# Side-chain replacements in a minibinder against a DUF2141 protein

The target was a DUF2141 domain-containing protein from Sphingomonadaceae.

Target sequence: MLLAAMAGSVGAAPALQPQPLLMGLEGLRSGKGQILVCVTRSPAHFPDCSHDPDKRHFAVPASAAPVGLGQLAPGIYAIAIIHDENGNGKLDTFAGIPREGVGFSRNPAIRFGAPSFRSASFSVGGGEVEQDIRLKYFL

Starting minibinder sequence: ESLKERYEKAYERLSDDDKREFLEETGMSEEEFEEGYEKYLDALENPSPDAKQSVDFDWGGNASPLQRLYMRFFFLFVYLLQ

Structure prediction before any mutation:
């Protein structure tokens, strides 16, 4: 009896499965260094997710875009990035001015403060997700 | 053109309505704003160790009063330069 049970191919609905996230970058001023990436579903960990239990913060080469950021469970997410040109793993500032490029998913307007999680948020669950993030440089 | 000069030109575009909204959102008095503006312009020309920071990507959430002042004026000038 080697005709074992046929494994039924039952796919979950797309909204229930992890979905790939792709990130494109616009307006890079150089290919030097790395992009520090924070992907979070927690408003409390936006834009700094270094303490997010999901641990979705990492670096990719600045030259690697567009780049996959992994598989995301369905939910509402936001992305914050730094173009870390000198590779020190931090946001360097001068008089509060970022010395390096920054960007946020959905490219929200910056007005009197950092963008809110809501202004940067996007949904995951309807298939592959792409976010084209525009770098802004102030120095 | 220096950064200070760019910001001074941008400051000329600061409307009364935008200034009022900025003061309301930051909680600054007009006196604090005027003093802060001068201090910020001085920091742009006369760098000190306190003006140079390497921070986590939290925009200085645990920042000192001086660093918060820097952040507030930075965001004002980002708005004015858009």
């Amino acid at each position: 009896m080697l005709l074992a049970a046929m494994a039924g191919s039952v796919g979950a609905a797309p909204a229930l499965q992890p979905q790939p996230l792709l990130m494109g970058l616009e307006g890079l001023r150089s290919g030097k260094g790395q992009i520090l990436v924070c992907v979070t579903r927690s408003p409390a960990h936006f834009p700094d997710c270094s303490h997010d239990p999901d641990k979705r913060h990492f670096a990719v080469p600045a030259s690697a875009a567009p780049v996959g950021l992994g598989q995301l469970a369905p939910g509402i997410y936001a992305i914050a990035i730094i173009h870390d040109e000198n590779g020190n793993g931090k946001l360097d500032t001068f008089a509060g001015i970022p010395r390096e490029g920054v960007g946020f998913s959905r490219n929200p307007a910056i007005r009197f403060g950092a963008p809110s999680f809501r202004s940067a948020s996007f949904s995951v669950g309807g298939g592959e997700v792409e976010q084209d993030i525009r770098l802004k440089y102030f120095l | 053109e220096s950064l200070k000069e760019r910001y001074e030109k941008a400051y000329e575009r600061l409307s009364d309505d935008d200034k009022r909204e900025f003061l309301e959102e930051t909680g600054m008095s007009e006196e604090e704003f005027e003093e802060g503006y001068e201090k910020y312009l001085d920091a742009l020309e006369n760098p000190s160790p306190d003006a140079k920071q390497s921070v986590d990507f939290d925009w200085g959430g645990n920042a000192s009063p001086l660093q918060r002042l820097y952040m507030r004026f930075f965001f004002l000038f980002v708005y004015l330069l858009q």

All structures and binding outcomes described here were predicted by computation rather than measured.

## 1. Trp59Tyr and Gln82Tyr

The binder mutant Trp59Tyr/Gln82Tyr was predicted to bind more weakly than the starting design, which remained the parent. Trp59 had rested against target Pro47, Pro98, Val102 and Phe104, and Gln82 had hydrogen-bonded to the backbone of target Ile110. A hydroxyl at 59 may have suited that nonpolar patch poorly, but the mutant could not be placed reliably.

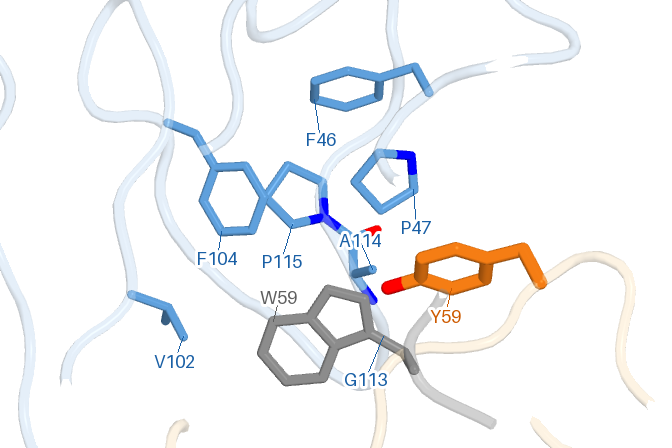
Trp59Tyr laid onto the parent's pose, with the old side chain gray, the new one orange and target residues, including Pro47, Val102 and Phe104, blue. The close-ups each come from a single predicted structure, whose polar contacts are dashed; a bond that most other predictions lack is treated as absent in the text.

## 2. Lys52Tyr and Phe75Trp

With Lys52Tyr and Phe75Trp in place, predicted binding was far better, and this mutant became the parent. Lys52 had only grazed the target, whereas Tyr52 lay against target Phe94 and Arg99. Trp75 kept the contacts with target Ile110, Phe112, Gly113 and Ala114, using a larger ring. Either replacement could have helped by burying more surface.

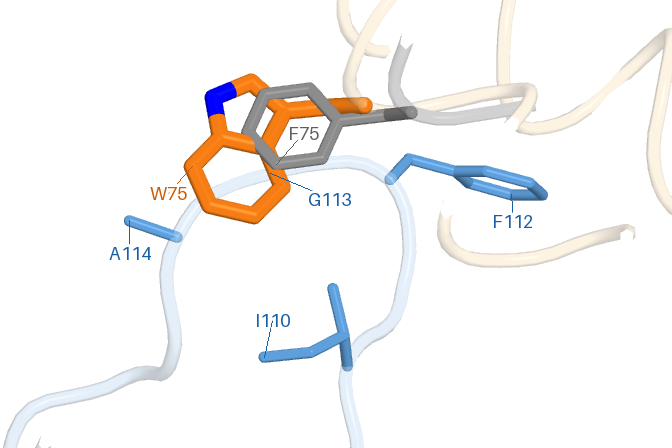
Phe75Trp beside target Ile110, Phe112, Gly113 and Ala114.

## 3. Glu21Ala, Gln53Ala and Trp59Phe

Adopting Glu21Ala, Gln53Ala and Trp59Phe was expected to tighten the hold on the target, and all three were carried forward. Phe59 touched target Pro47 and Leu91 as well as Val102 and Phe104, so the smaller ring may have fitted better. Ala53 preserved the hydrogen bonds to target Thr93, which needed only the binder's backbone. The combination gained despite losing Glu21's salt bridge to target Arg111.

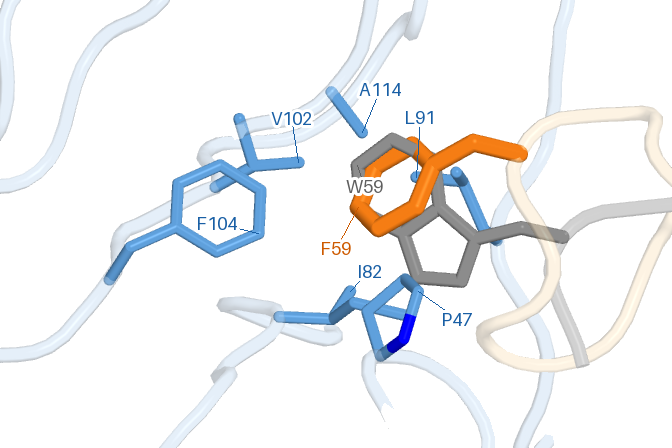
Trp59Phe among target Pro47, Leu91, Val102 and Phe104.

## 4. Phe22Trp and Tyr70Leu

Mutant Phe22Trp/Tyr70Leu behaved in the prediction as a weaker binder than the parent. Position 22 still met target Phe112, and position 70 still met target Ala95. However, binder Trp75 lost its contact with target Phe112, perhaps because the bulkier Trp22 disturbed the packing around that ring.

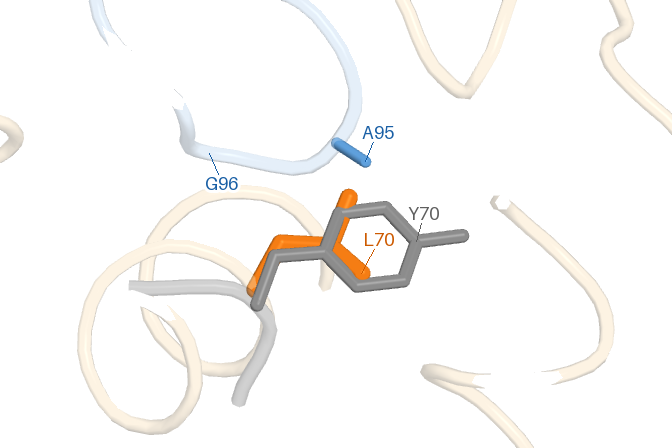
Tyr70Leu beside target Ala95 and Gly96.

## 5. Tyr40Trp and Val55Tyr

With Tyr40Trp and Val55Tyr, the target was modelled as better engaged, making this the new parent. Trp40 kept the hydrogen bond to the backbone of target Ala95 and also reached target Ile97. Tyr55 retained its backbone pairing with target Leu91 while its packing moved to target Thr93. Binder Glu25 also gained a salt bridge to target Arg111, so the improvement had several possible sources.

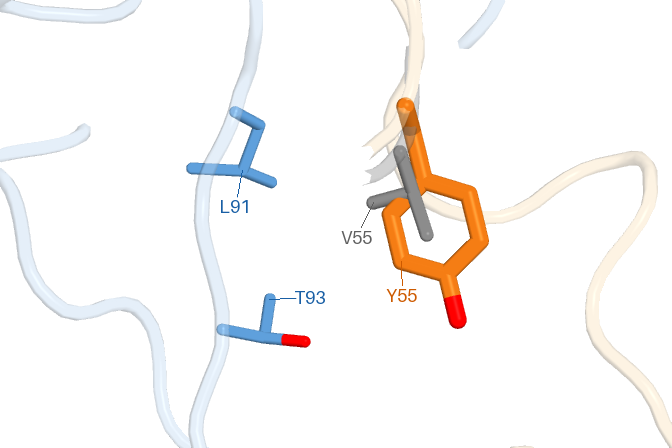
Val55Tyr beside target Leu91 and Thr93.

## 6. Glu25Lys and Asp56Asn

Had Glu25Lys and Asp56Asn been adopted, the predicted hold would have been weaker. Glu25 had paired with target Arg111, and Asp56 with target Lys90. Reversing one charge and neutralizing the other removed both salt bridges, suggesting that acidic partners for these basic residues were useful.

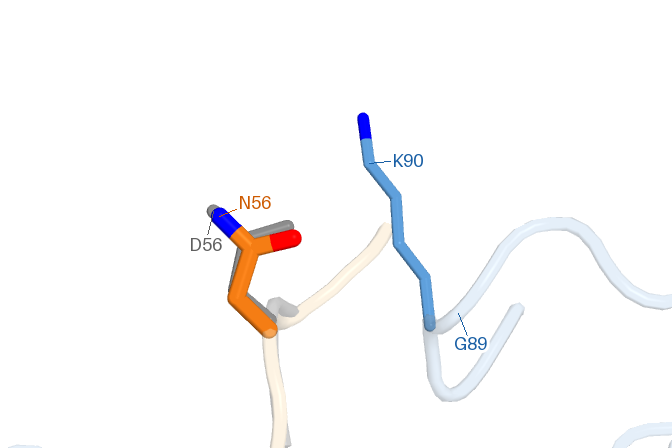
Asp56Asn beside target Gly89 and Lys90.

## 7. Met71Thr and Val78Ala

Mutant Met71Thr/Val78Ala was computed to be an improved binder and became the parent. Thr71 largely gave up the contact with target Gly96, while Ala78 still met target Ile110 and Phe138. Elsewhere, binder Leu44 gained target Phe94, and binder Phe57 gained target Cys38 and Asp48. Smaller side chains on the fourth helix may have let the binder settle more comfortably.

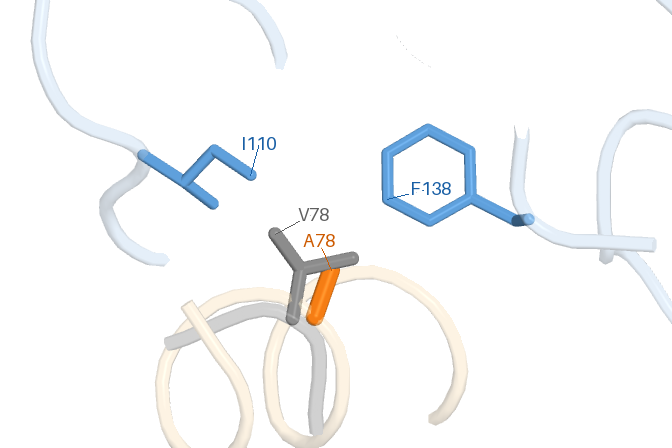
Val78Ala beside target Ile110 and Phe138.

## 8. Glu25Arg and Ala51Thr

With Glu25Arg and Ala51Thr in place, predicted engagement was worse than the parent's. Arg25 formed a hydrogen bond to the backbone of target Phe112, and Thr51 added packing against target Ala95. These gains may not have repaid exchanging the salt bridge to target Arg111 for a like charge.

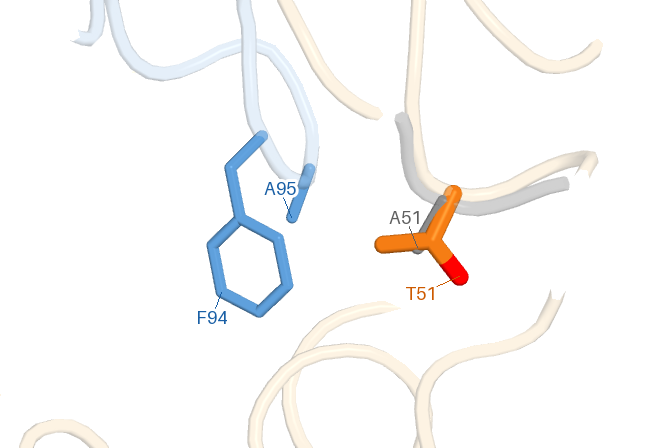
Ala51Thr beside target Phe94 and Ala95.

## 9. Leu3Trp and Phe74Ile

Adopting Leu3Trp and Phe74Ile was expected to loosen the hold greatly. Phe74 had spanned target Gly96, Ile97, Pro98 and Phe138, but Ile74 no longer reached the proline. A short, branched side chain was probably a poor substitute for the flat ring, although Trp3, newly touching target Ile97, may also have contributed.

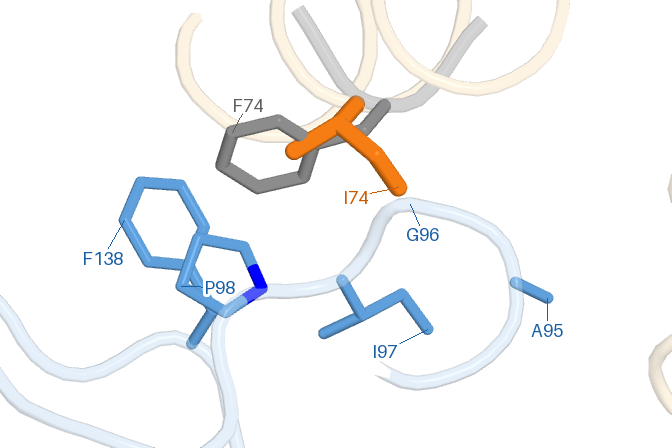
Phe74Ile among target Gly96, Ile97, Pro98 and Phe138.

## 10. Trp75Phe and Ala78Ile

Mutant Trp75Phe/Ala78Ile was modelled as a severely compromised binder. Phe75 touched the same target residues as tryptophan had, with a smaller ring. Ile78 kept target Phe138 but lost target Ile110 despite its added bulk. Both replacements ran against earlier gains, consistent with a preference for a large residue at 75 and a small one at 78.

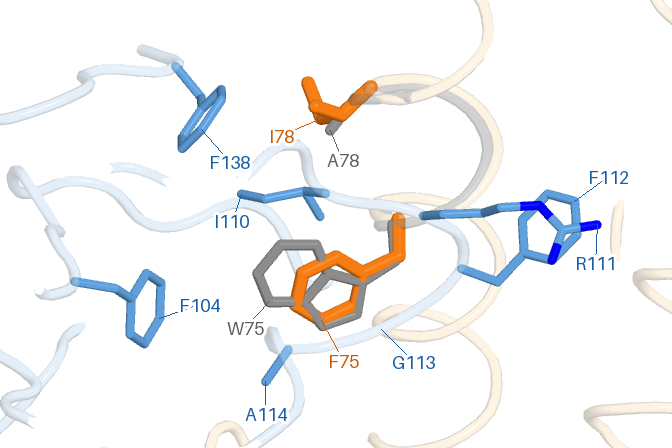
Trp75Phe and Ala78Ile near target Ile110, Phe112 and Phe138.

## 11. Leu44Ile and Phe74Asp

With Leu44Ile and Phe74Asp, predicted binding was far worse, and no dependable arrangement of the complex emerged. Leu44 had touched target Phe94, and Phe74 had covered the nonpolar surface around target Ile97 and Pro98. Aspartate was the likelier cause, since stripping water from an unpaired charge is costly.

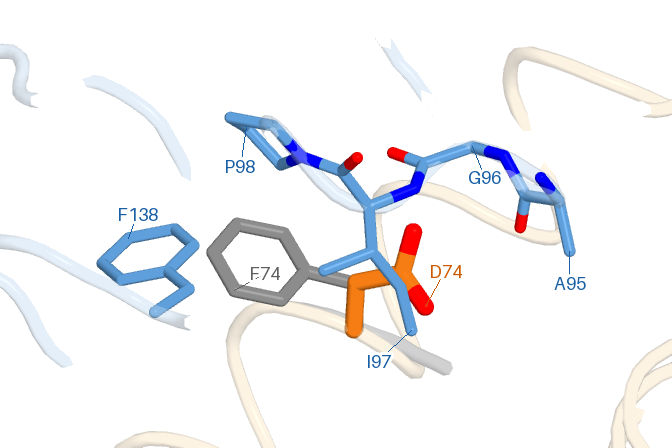
Phe74Asp near target Gly96, Ile97, Pro98 and Phe138.

## 12. Phe57Met and Phe74Asp

Had Phe57Met and Phe74Asp been adopted, the computed hold would have been far weaker. Phe57 had nestled against target Leu36, Val37, Cys38, Asp48, Ala80, Ile81 and Ile82. The mutant's placement was again uncertain, and because it shared Asp74 with the previous one, it revealed little about methionine itself.

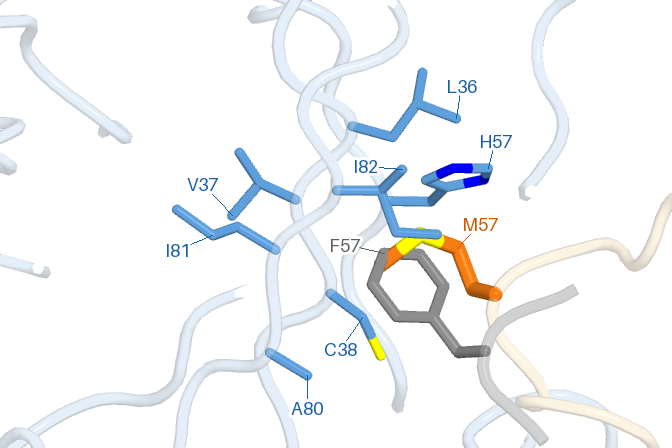
Phe57Met near target Leu36, Cys38, Ala80 and Ile82.

## 13. Phe57Asp and Leu76Ile

Mutant Phe57Asp/Leu76Ile was predicted to be a much poorer binder than the parent. Asp57 hydrogen-bonded to target His57 but abandoned the ring's whole hydrophobic patch, probably the main cost. Ile76 kept the contact with target Phe112, while binder Glu25 lost its salt bridge to target Arg111.

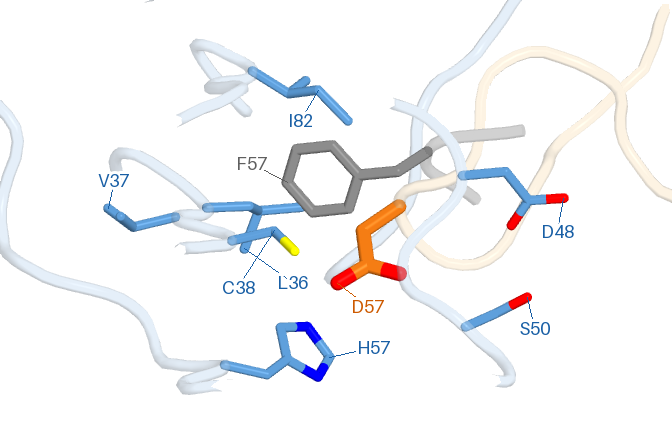
Phe57Asp near target Cys38, Asp48, His57 and Ile82.

## 14. Ala78Val and Tyr79Phe

With Ala78Val and Tyr79Phe in place, the target was modelled as less well engaged. Val78 touched the same residues as alanine had. Tyr79 had reached target Ile110, Arg111 and Phe112, whereas Phe79 met only the last. The missing hydroxyl, the restored bulk at 78, or both could have been responsible.

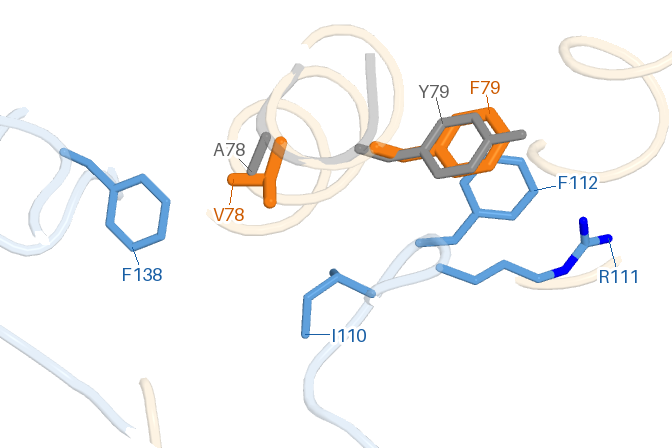
Tyr79Phe and Ala78Val near target Ile110, Arg111, Phe112 and Phe138.

## 15. Leu44Tyr and Phe57Leu

Adopting Leu44Tyr and Phe57Leu was expected to weaken the hold sharply. Tyr44 still met target Phe94, but Leu57 merely brushed the target, and nearby binder Phe59 lost target Pro47 and Val102. Hydrophobicity alone seemed insufficient at 57, where the ring's size and shape probably mattered too.

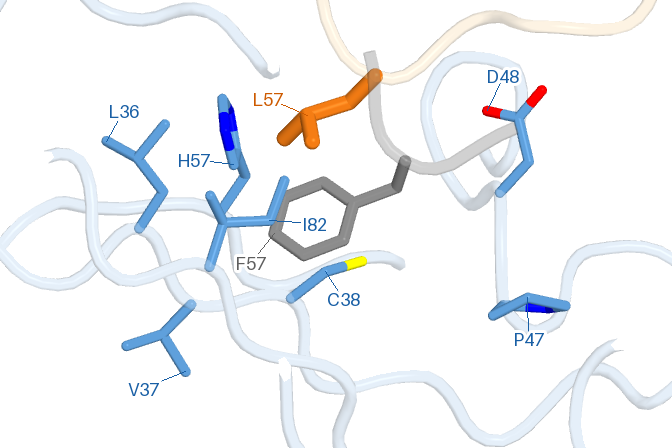
Phe57Leu near target Leu36, Cys38, His57 and Ile82.

## 16. Ala51Tyr and Ser54Tyr

Mutant Ala51Tyr/Ser54Tyr was predicted to bind about as well as the parent, which was retained. Tyr51 added packing against target Ala95, while binder Trp40 lost its own packing there. Tyr54 traded serine's hydrogen bond to target Asp92 for simple contact. Gains and losses may have cancelled.

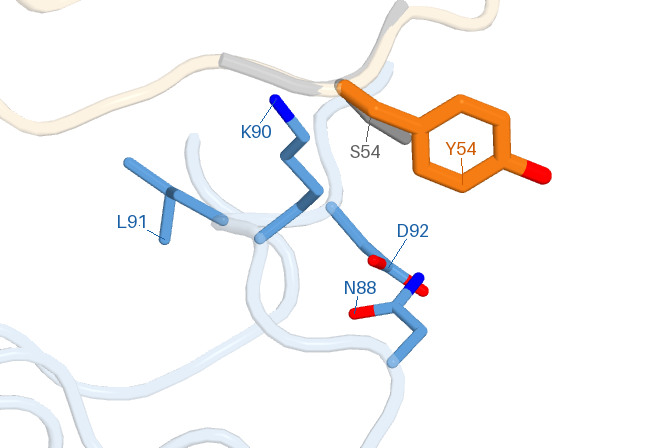
Ser54Tyr beside target Asn88, Lys90, Leu91 and Asp92.

## 17. Ala21Leu and Ala43Gly

With Ala21Leu and Ala43Gly, computed engagement fell below the parent's. Leu21 touched target Phe112 as alanine had, position 43 stayed peripheral, and binder Leu44 lost target Phe94. These contacts explained little, though glycine may have destabilized the third helix.

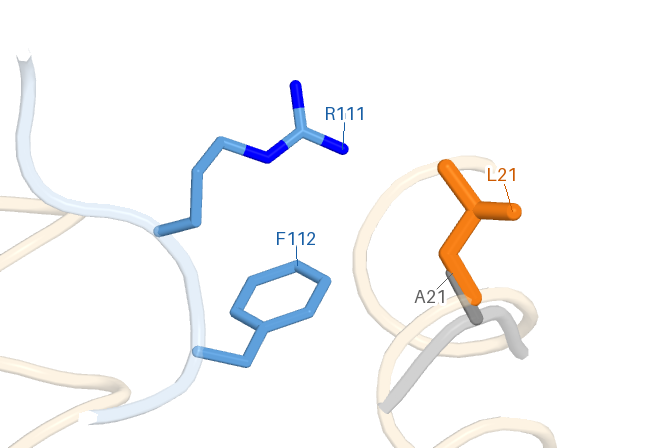
Ala21Leu beside target Arg111 and Phe112.

## 18. Tyr52Lys, Asp56Glu and Thr71Met

Had Tyr52Lys, Asp56Glu and Thr71Met been adopted, the predicted hold would have weakened. Lys52 gave up most of the contact with target Phe94, and Met71, like threonine, scarcely reached target Gly96. Glu56 kept the negative charge yet lost the salt bridge to target Lys90, suggesting that side-chain length mattered there.

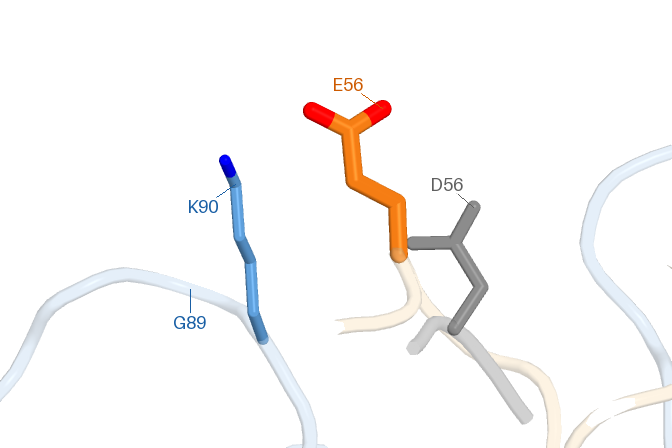
Asp56Glu beside target Gly89 and Lys90.

## 19. Leu3Ile, Ala51Ser and Tyr79Trp

Mutant Leu3Ile/Ala51Ser/Tyr79Trp behaved in the prediction as a compromised binder. All three positions kept their target partners, so their own contacts offered no explanation. The cost may have been indirect, as binder Glu25 lost its salt bridge to target Arg111 and binder Ala78 lost target Ile110.

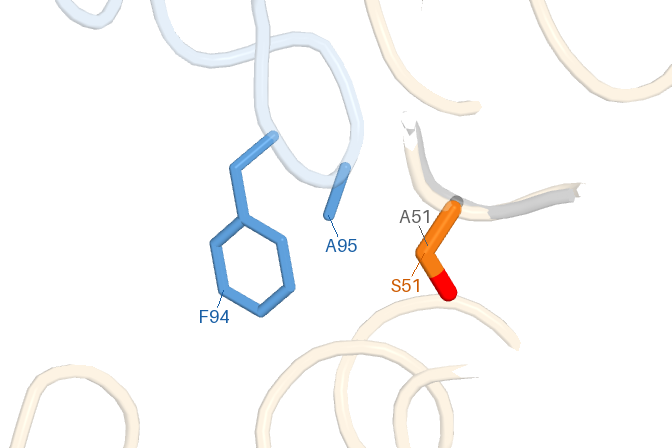
Ala51Ser beside target Phe94 and Ala95.

## What the target wanted from a binder

Mutant 7 was the best design, with a confidently modelled interface and far better predicted binding than the start. It carried Glu21Ala, Tyr40Trp, Lys52Tyr, Gln53Ala, Val55Tyr, Trp59Phe, Met71Thr, Phe75Trp and Val78Ala.

Final sequence: ESLKERYEKAYERLSDDDKRAFLEETGMSEEEFEEGYEKWLDALENPSPDAYASYDFDFGGNASPLQRLYTRFFWLFAYLLQ

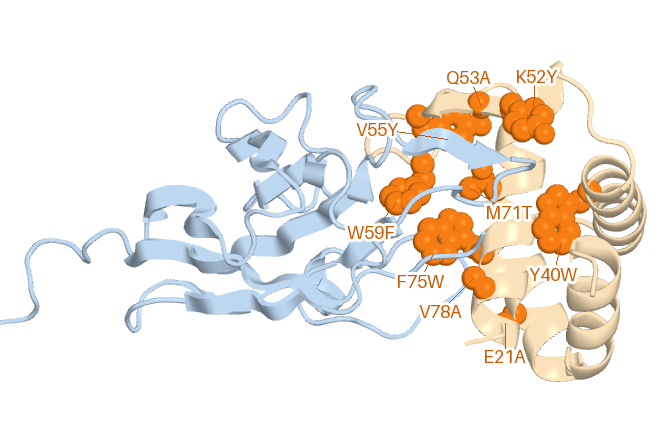
The final complex, with the target pale blue, the binder pale orange and side chains that differ from the start as orange spheres.

Because replacements always came in combination, the preferences at single positions were inferences. The predictions favored aromatic rings on the target's nonpolar patches: binder Phe57 against the strands bearing target Cys38 and Ile82, Phe59 by target Val102 and Phe104, and Phe74 over target Gly96 to Pro98. They also favored Trp75 and Tyr79 along the target loop containing Ile110 and Phe112, with small residues at binder positions 71 and 78.

Along target Leu91 to Ala95, the favored designs paired backbones through binder positions 51, 53 and 55, supported by packing from Trp40, Tyr52 and Tyr55. They also placed acidic Glu25 and Asp56 opposite target Arg111 and Lys90, respectively.

The predictions most strongly disfavored mutants that put a charged or aliphatic side chain at binder position 57 or 74, or that shrank 75 while enlarging 78. Those that broke either of these salt bridges also fared worse.